Antibody mutations at the surface of a carrier protein

The target was a small carrier domain-containing protein. Its binding site spanned helices and loops, where acidic side chains lay among exposed hydrophobic and aromatic ones. All structures and outcomes described here were computed rather than measured, so even the most believable effect on binding is a prediction.

Target sequence: MTGTANEAARTDRDLREEIELLVETATGRVVTVADLRAADGELDRAGVNSIGYINLMEVLEQRYDAVIDPEADPEHLYSVDSIVRFVRARLAEGGRA

Starting antibody Fv: VH: QVQLQESGPGLVKPSETLSLTCTVSGFSDRIKDLHWVRQAPGKGLEWLGVIASDGNAYYNTPFTSRLTISVDTSKNQFSLKLSSVTAADTAVYYCARSDLIYFDHWGQGTLVTVSS VL: EIVLTQSPDFQSVTPKEKVTITCRASQSVRSFLHWYQQKPDQSPKLLIKHASTLESGIPSRFSGSGSGTDFTLTINSLEAEDAATYYCQQFRNFPITFGQGTKLEIK

Backbone model:
């Protein structure tokens, strides 16, 4: 059990890259990892539309087994960095399989 | 600043097709998606559907058989066609831009009356 | 489909009063709940986004709260120009839905 928590605290780089790929997948590759990085991780500026955003939120809930609640996290998950912080917090809370 | 303007005929006969255009203008802010919303006189707001600039669309369930939303990205124009109209389709029609999940810009609206 | 039910449908109010409008969702929308003001013969105008974030240019007497299924729009010290119809809107899921509206009139 203790080793699982340490694994969940792996580098921000690994989680960030996973989130970037999920954004690309959720938008059907309309927004690529390169587009995200050119927009400094800002979803709106990178071209994510409302359809892609809703798909992304659903994917995040399923993949990380986490209920997204923007009221509990006042960041509205509009950037890769904010999503990384949200997911890391959820992984730390429920770091058991 | 993004500006939205609806245009089209104000009067449509029953059973015919209602056709509207939303023209987007303003600084080089590219529209990622555009929604159509209508409001019958004295009634509330009703979402009709959305189209993204890549051509993907989603329609509200009651309208899936009658509604087509399309985009011409070269002209920054979005179109709505609603077939087989009745008096129940009389409404003010708005186009609106979303910033992901809320509507931050609305057109002025255009009244379409369905009458013989 | 997520149904939004506002309360009250109509309220006659006096300037300077605190006004509270509620919106209840038939299932959780988290904080993907937004508020609009619509004056007669005008387009809707965004007031509050994500349940509680005030849109730029909106007076601070407006505030929003809630998450999940129960949401509140508050006007703290009503002004005459606040006479309008107010709508909540969700976009947690398609289809996008609006509440039925709450009309405020000034006495």
């Amino acid at each position: 059990m203790t080793g699982t928590a340490n694994e969940a605290a792996r580098t921000d780089r690994d989680l960030r890259e996973e989130i970037e790929l999920l954004v690309e997948t959720a938008t059907g590759r309309v927004v690529t990892v390169a587009d995200l990085r050119a927009a400094d991780g800002e979803l709106d500026r990178a071209g994510v539309n409302s359809i892609g955003y809703i798909n992304l939120m659903e994917v995040l809930e399923q993949r990380y087994d986490a209920v997204i609640d923007p009221e509990a996290d006042p960041e509205h998950l509009y950037s890769v960095d904010s999503i990384v912080r949200f997911v890391r917090a959820r992984l730390a809370e429920g770091g058991r399989a | 600043q993004v500006q939205l303007q609806e245009s089209g005929p104000g009067l449509v006969k029953p059973s015919e097709t209602l056709s509207l255009t939303c023209t987007v203008s303003g600084f080089s802010d590219r529209i990622k998606d555009l929604h159509w919303v209508r409001q019958a006189p004295g009634k509330g707001l009703e979402w009709l559907g959305v189209i993204a600039s890549d051509g993907n669309a989603y329609y509200n369930t009651p309208f899936t058989s009658r509604l087509t939303i399309s985009v011409d990205t070269s002209k920054n124009q979005f179109s709505l066609k609603l077939s087989s109209v009745t008096a129940a389709d009389t409404a003010v029609y708005y186009c609106a831009r979303s910033d992901l999940i809320y509507f931050d810009h609305w057109g002025q609206g255009t009244l379409v009356t369905v009458s013989s | 489909e997520i149904v939004l039910t506002q309360s009250p449908d109509f309220q006659s109010v006096t300037p300077k009063e605190k006004v509270t409008i509620t919106c209840r969702a038939s299932q959780s929308v988290r904080s993907f709940l937004h508020w609009y003001q619509q004056k007669p013969d005008q387009s809707p105008k965004l007031l509050i986004k994500h349940a509680s974030t005030l849109e730029s240019g909106i007076p601070s007497r407006f505030s929003g709260s809630g998450s999940g299924t129960d949401f509140t729009l508050t006007i703290n010290s009503l002004e005459a120009e606040d006479a309008a119809t107010y709508y909540c809107q969700q976009f947690r899921n398609f289809p996008i839905t609006f509440g039925q509206g709450t009309k405020l009139e000034i006495k």

Numbering runs sequentially along each chain. Antibody residues carry the prefix VH or VL, and unprefixed residues belong to the target. At the start, VH covered the stretch from Asp44 to Tyr53, with VH Asp33 hydrogen-bonded to Ser50. VL lay along the helix from Ser50 to Glu61 and reached across to Pro70, Glu71 and His76. Both chains touched Tyr78.

The first design, VH p.Asp99Lys in CDR-H3, scored above the starting antibody. The aspartate had held a negative charge close to the equally negative Asp44, whereas the lysine rested against that residue. Relief of the repulsion was the likely benefit, and the mutation was carried forward.

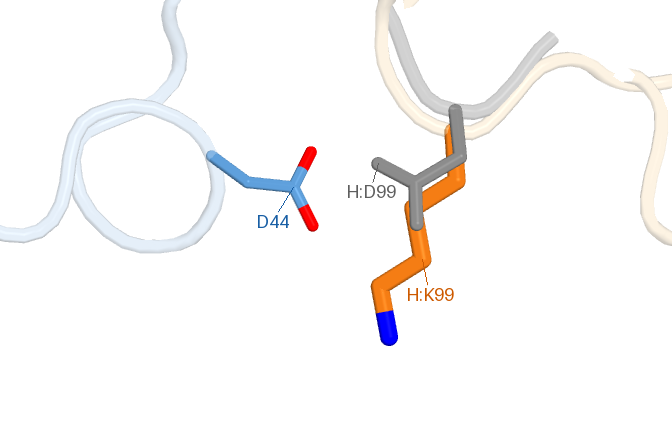
VH p.Asp99Lys beside target Asp44, with the old side chain in gray, the new one in orange and the target in blue. Each close-up shows one of several predicted models, with close polar atoms joined by dashes; the text follows the consensus of the predictions, so the two can differ.

Next door, VH p.Leu100Ser scored below the best design so far. Leucine had touched Asp44, Val48, Asn49, Tyr53 and Tyr78, but serine reached only Tyr53, and VL His50 lost its hydrogen bond to Tyr78. A small polar side chain probably left this partly hydrophobic space underfilled. Leucine stayed.

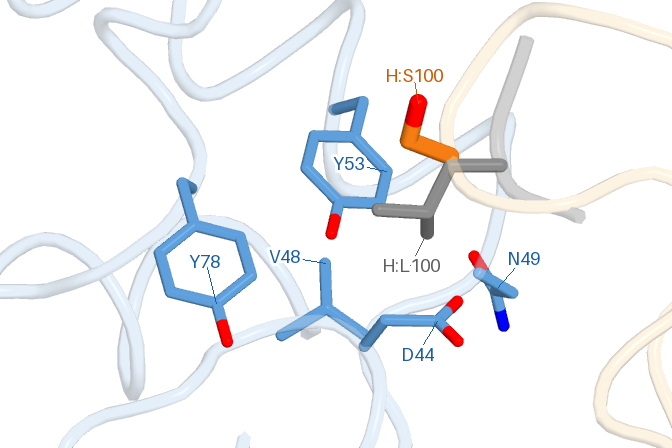
VH p.Leu100Ser with target Asp44, Val48, Asn49, Tyr53 and Tyr78.

A design combining VH p.Lys32Leu, VH p.Ile101Leu and VL p.Ser52Lys scored above the best so far. In CDR-H1, VH Leu32 gave up a salt bridge to Asp44 but lay against Asp44, Gly47 and Asn49. VH Leu101 kept Tyr53 and exchanged Tyr78 for Ser50. In CDR-L2, where serine had made no lasting contact, VL Lys52 formed a salt bridge with Glu71. The credit could not be divided, and all three were kept.

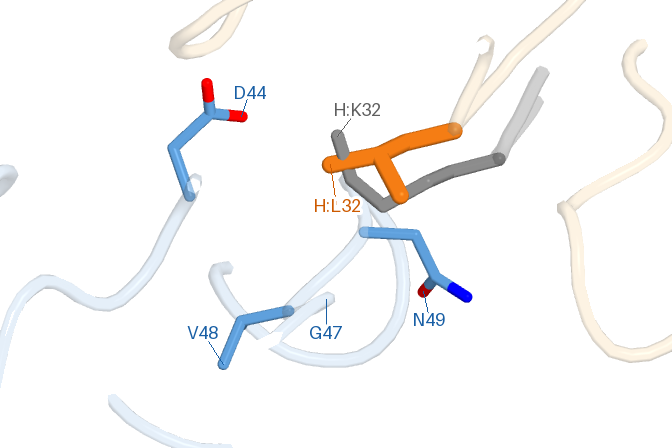
VH p.Lys32Leu with target Asp44, Gly47, Val48 and Asn49.

Pairing VH p.Asp54Asn with VL p.Phe91Ile gave a score below the best design so far. The CDR-H2 asparagine touched Val30 just as the aspartate had. In CDR-L3, however, phenylalanine had covered Ser50 and Ile54, while isoleucine only grazed Ile54. That lost packing seemed the likelier cause, though this pair alone could not establish it. Neither mutation was kept.

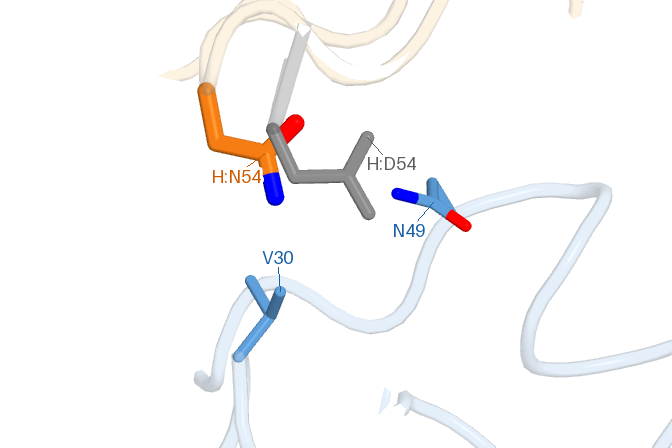
VH p.Asp54Asn with target Val30 and Asn49.

VL p.Arg30Met, in CDR-L1, scored about level with the best design so far and was set aside. Arginine had made a salt bridge with Glu61 and a hydrogen bond to the Ile68 backbone. Methionine simply leaned on Ile68, while VL Phe32 and VL His50 picked up Pro74. Exposed salt bridges compete with water, and this one may have been worth little.

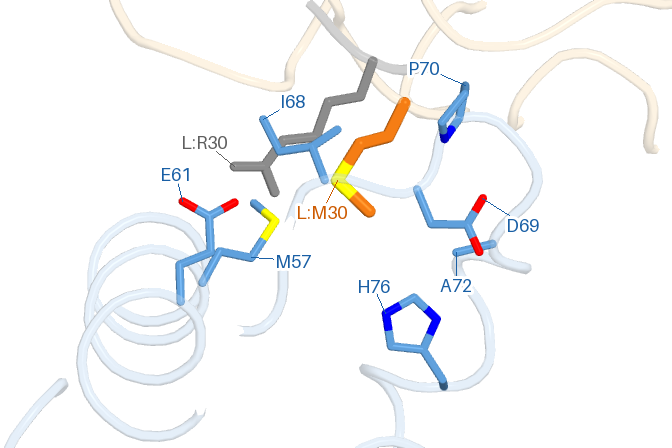
VL p.Arg30Met with target residues including Glu61, Ile68 and Asp69.

Together, VH p.Leu100Ile and VL p.Asn93Tyr also scored on a par with the best design so far and were not retained. Leucine, by then touching Asp44 and Tyr78, gave way to an isoleucine against Tyr53, Leu77 and Tyr78. The CDR-L3 tyrosine only brushed Glu58, where asparagine had had no stable partner. Unlike serine, a hydrophobic residue of leucine's size appeared acceptable at VH position 100.

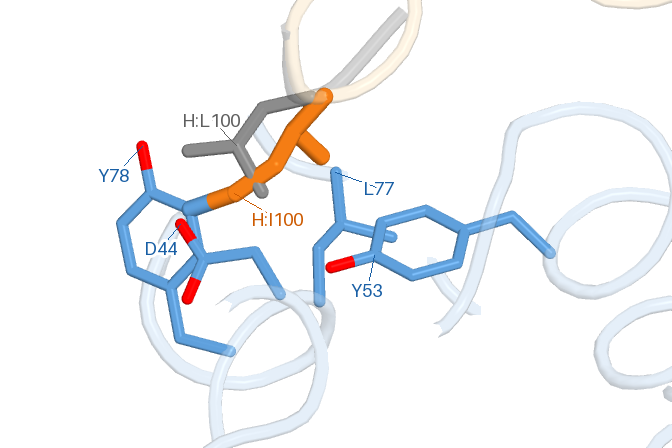
VH p.Leu100Ile with target Asp44, Tyr53, Leu77 and Tyr78.

With VH p.Arg30Ser and VL p.Phe32Tyr, the score fell below the best design so far. The CDR-H1 serine lost a faint contact with Ala46 and Gly47. In CDR-L1, phenylalanine had lain against Met57 and Pro70, but tyrosine held only Met57. Its hydroxyl may have suited that nonpolar patch poorly, although the two effects were not separated. Both were dropped.

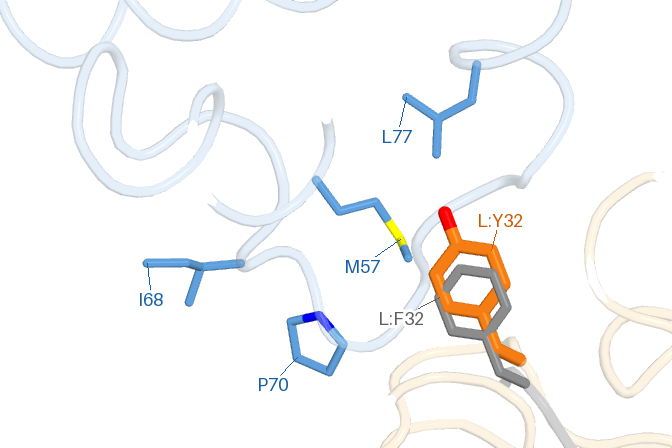
VL p.Phe32Tyr with target Met57, Ile68, Pro70 and Leu77.

VH p.Leu32Ala scored far below the best design so far. Leucine had spanned Asp44, Gly47 and Asn49, whereas alanine's methyl group reached only Asn49, and VH Ala52 lost its own contact there. The position apparently needed enough bulk to cover this part of the target, so leucine remained.

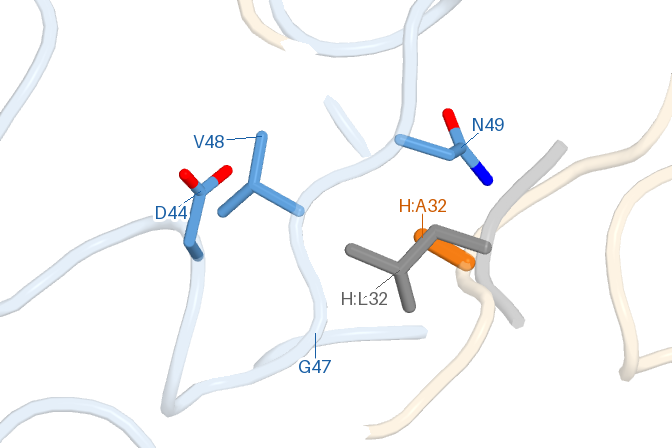
VH p.Leu32Ala with target Asp44, Gly47, Val48 and Asn49.

The score was essentially unchanged by VH p.Arg30Lys, which was not adopted. Arginine had only skimmed Ala46 and Gly47, and lysine made no persistent contact. With the charge preserved at the edge of the interface, there was probably little to gain or lose.

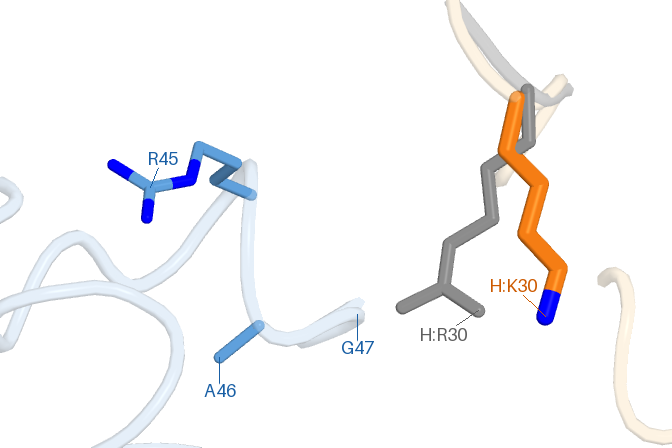
VH p.Arg30Lys with target Arg45, Ala46 and Gly47.

The same exchange on the other chain, VL p.Arg30Lys, scored about even with the best design so far. Lysine preserved the Glu61 salt bridge and touched Ile68, but lost the hydrogen bond to its backbone. Since arginine, lysine and methionine all fared alike, positive charge here seemed optional. The lysine was not carried forward.

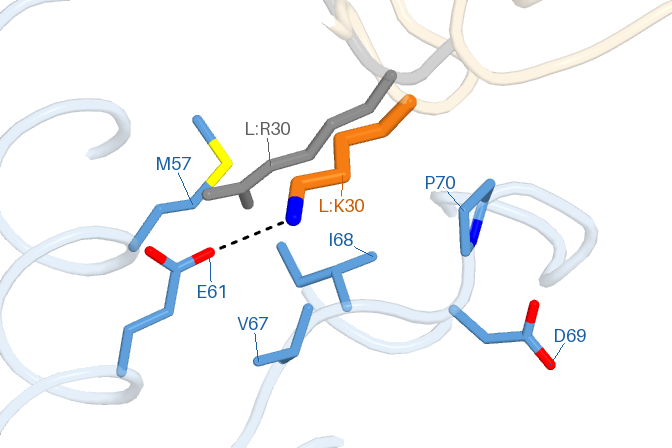
VL p.Arg30Lys with target residues including Glu61, Val67, Ile68 and Asp69.

On its own, VL p.Phe91Ile scored below the best design so far and was discarded. Once more, packing against Ser50 and Ile54 dwindled to a glancing touch of Ile54. This mutation was therefore enough to do harm without VH p.Asp54Asn, probably because a short, branched side chain could not match the reach of a flat ring.

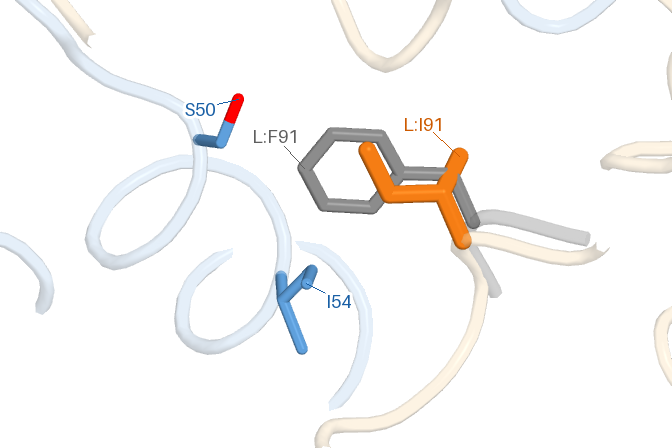
VL p.Phe91Ile with target Ser50 and Ile54.

Three CDR-L3 mutations, VL p.Phe91Arg, VL p.Arg92Tyr and VL p.Phe94Trp, scored far below the best design so far. The two phenylalanines had covered Ser50, Ile51 and Ile54, and VL Arg92 had paired with Glu58. The variant could not be placed reliably on the target, so its contacts were unknown. A charge beside the isoleucines, a lost salt bridge or an oversized ring could each have contributed. None was kept.

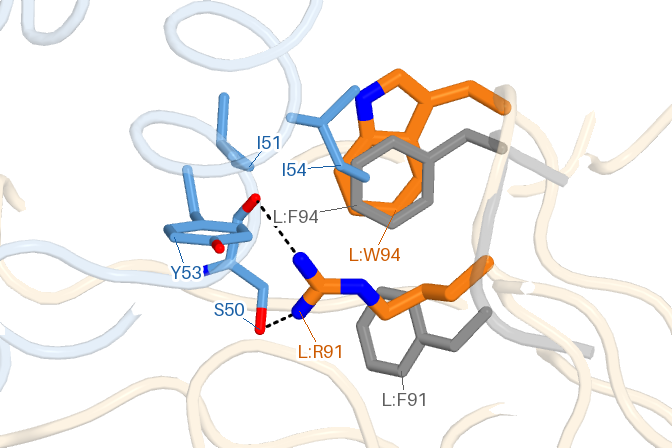
VL p.Phe94Trp and VL p.Phe91Arg with target Ser50, Ile51, Tyr53 and Ile54.

VH p.Leu101Gln with VL p.Arg30Ser scored above the best design so far. Glutamine lay against Tyr53 and Tyr78, where leucine had touched Ser50 and Tyr53. Serine gave up the Glu61 salt bridge yet retained the hydrogen bond to the Ile68 backbone. Meanwhile VH Lys99 formed a salt bridge with Asp44, VH Leu100 reached Asn49, and VH Tyr102 met Tyr78. A better-seated CDR-H3 may explain the gain, though neither mutation was tested alone. Both were carried forward.

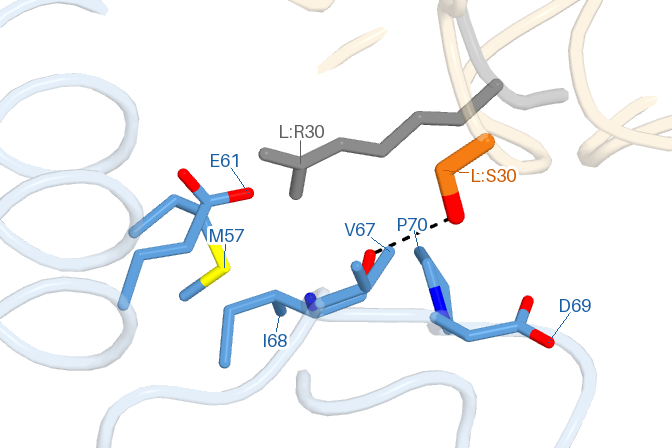
VL p.Arg30Ser with target residues including Glu61, Val67, Ile68 and Asp69.

The combination of VH p.Gln101Met, VL p.Ser31Ile and VL p.Thr53Leu scored below the best design so far and was rejected. Methionine added contacts with Ser50 and Ile54, and the antibody shifted on the target. VL Ser31 had hydrogen-bonded to Asp69 and the Glu71 backbone, and VL Thr53 to His76; both replacements rested on Pro74 instead. The extra hydrophobic contact apparently did not repay the lost polar bonds.

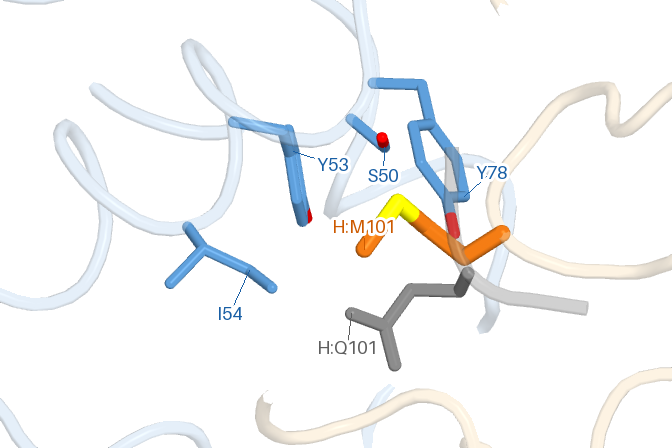
VH p.Gln101Met with target Ser50, Tyr53, Ile54 and Tyr78.

In CDR-H3, VH p.Tyr102Met scored below the best design so far. Tyrosine had leaned on Tyr78, but methionine found no steady partner. The salt bridge from VH Lys99 to Asp44 also disappeared, as did the contacts of VH Leu100 with Asn49 and Tyr53. The ring may have braced the whole loop, and it was retained.

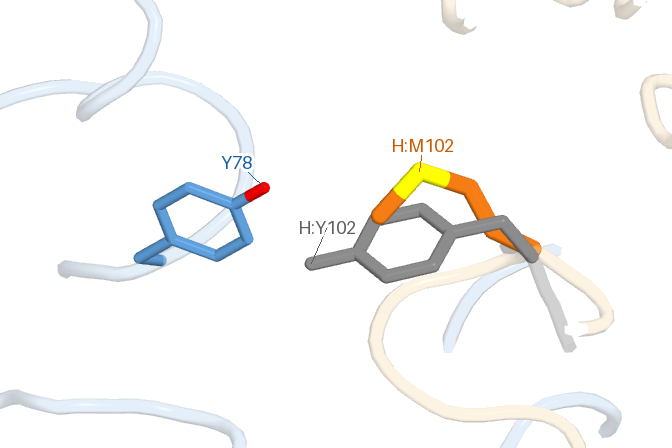
VH p.Tyr102Met with target Tyr78.

VL p.His50Phe, in CDR-L2, put the score far below the best design so far. Histidine had touched Pro70, His76 and Tyr78 and hydrogen-bonded to Tyr78. Phenylalanine touched Pro74 and Tyr78, but had no ring nitrogen to make that bond. An aromatic ring alone seemed insufficient, and histidine stayed.

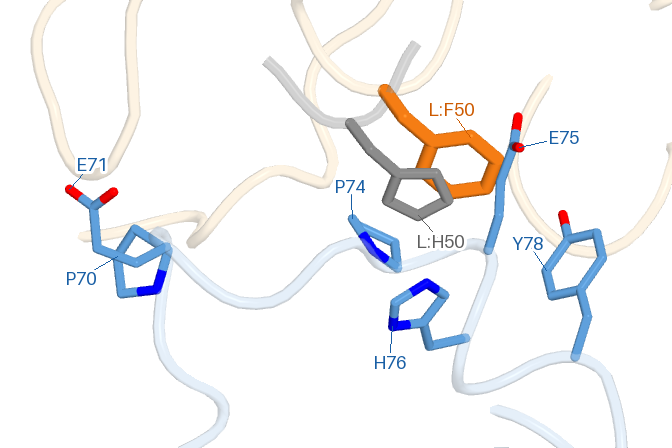
VL p.His50Phe with target residues including Pro70, Pro74, His76 and Tyr78.

A design carrying VH p.Arg30His, VH p.Val50Lys and VH p.Asp54Ser scored far below the best so far and was not kept. VH Arg30 and VH Asp54 had made only marginal contacts, while VH Val50 in CDR-H2 had sat against Ile51. No dependable model of the new complex emerged, so contacts could not explain the result. Forcing a long, charged lysine against Ile51 was a plausible but untested cause.

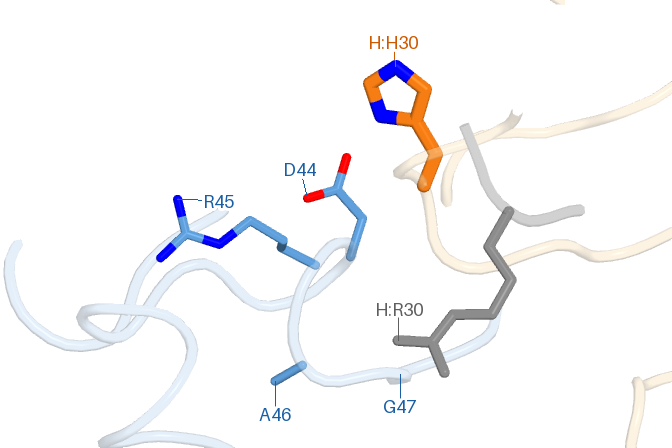
VH p.Arg30His, laid onto the earlier design's pose, with target Asp44, Arg45, Ala46 and Gly47.

The best design overall carried VH p.Lys32Leu, VH p.Asp99Lys, VH p.Ile101Gln, VL p.Arg30Ser and VL p.Ser52Lys. It scored far above the start, and its interface was predicted with confidence.

Final antibody Fv: VH: QVQLQESGPGLVKPSETLSLTCTVSGFSDRILDLHWVRQAPGKGLEWLGVIASDGNAYYNTPFTSRLTISVDTSKNQFSLKLSSVTAADTAVYYCARSKLQYFDHWGQGTLVTVSS VL: EIVLTQSPDFQSVTPKEKVTITCRASQSVSSFLHWYQQKPDQSPKLLIKHAKTLESGIPSRFSGSGSGTDFTLTINSLEAEDAATYYCQQFRNFPITFGQGTKLEIK

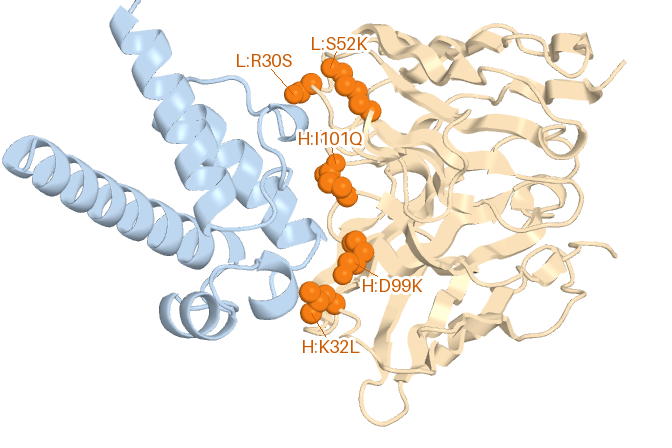
The final complex, with the target in pale blue, the antibody in pale orange and side chains that differ from the start as orange spheres.

Around Asp44 and the adjoining loop, the predictions favored lysine over an acid at VH 99 and leucine-sized hydrophobic side chains at VH 32 and VH 100. At Tyr78 they favored the ring of VH Tyr102 and the hydrogen-bonding VL His50, and over Ile54 the ring of VL Phe91. Evidence from combined mutations was less direct. It supported VH Gln101 against the target's tyrosines, VL Lys52 near Glu71, small hydrogen-bonding residues at VL 30, VL 31 and VL 53, and nonpolar cover of Ile51, Met57 and Pro70 by VH Val50, VL Phe94 and VL Phe32. The best design also preserved VH Asp33 at Ser50 and VL Arg92 at Glu58 and Glu61. The predictions argued against shrinking the central hydrophobic side chains, trading hydrogen bonds for nonpolar bulk and, more tentatively, placing charges against the target's isoleucines.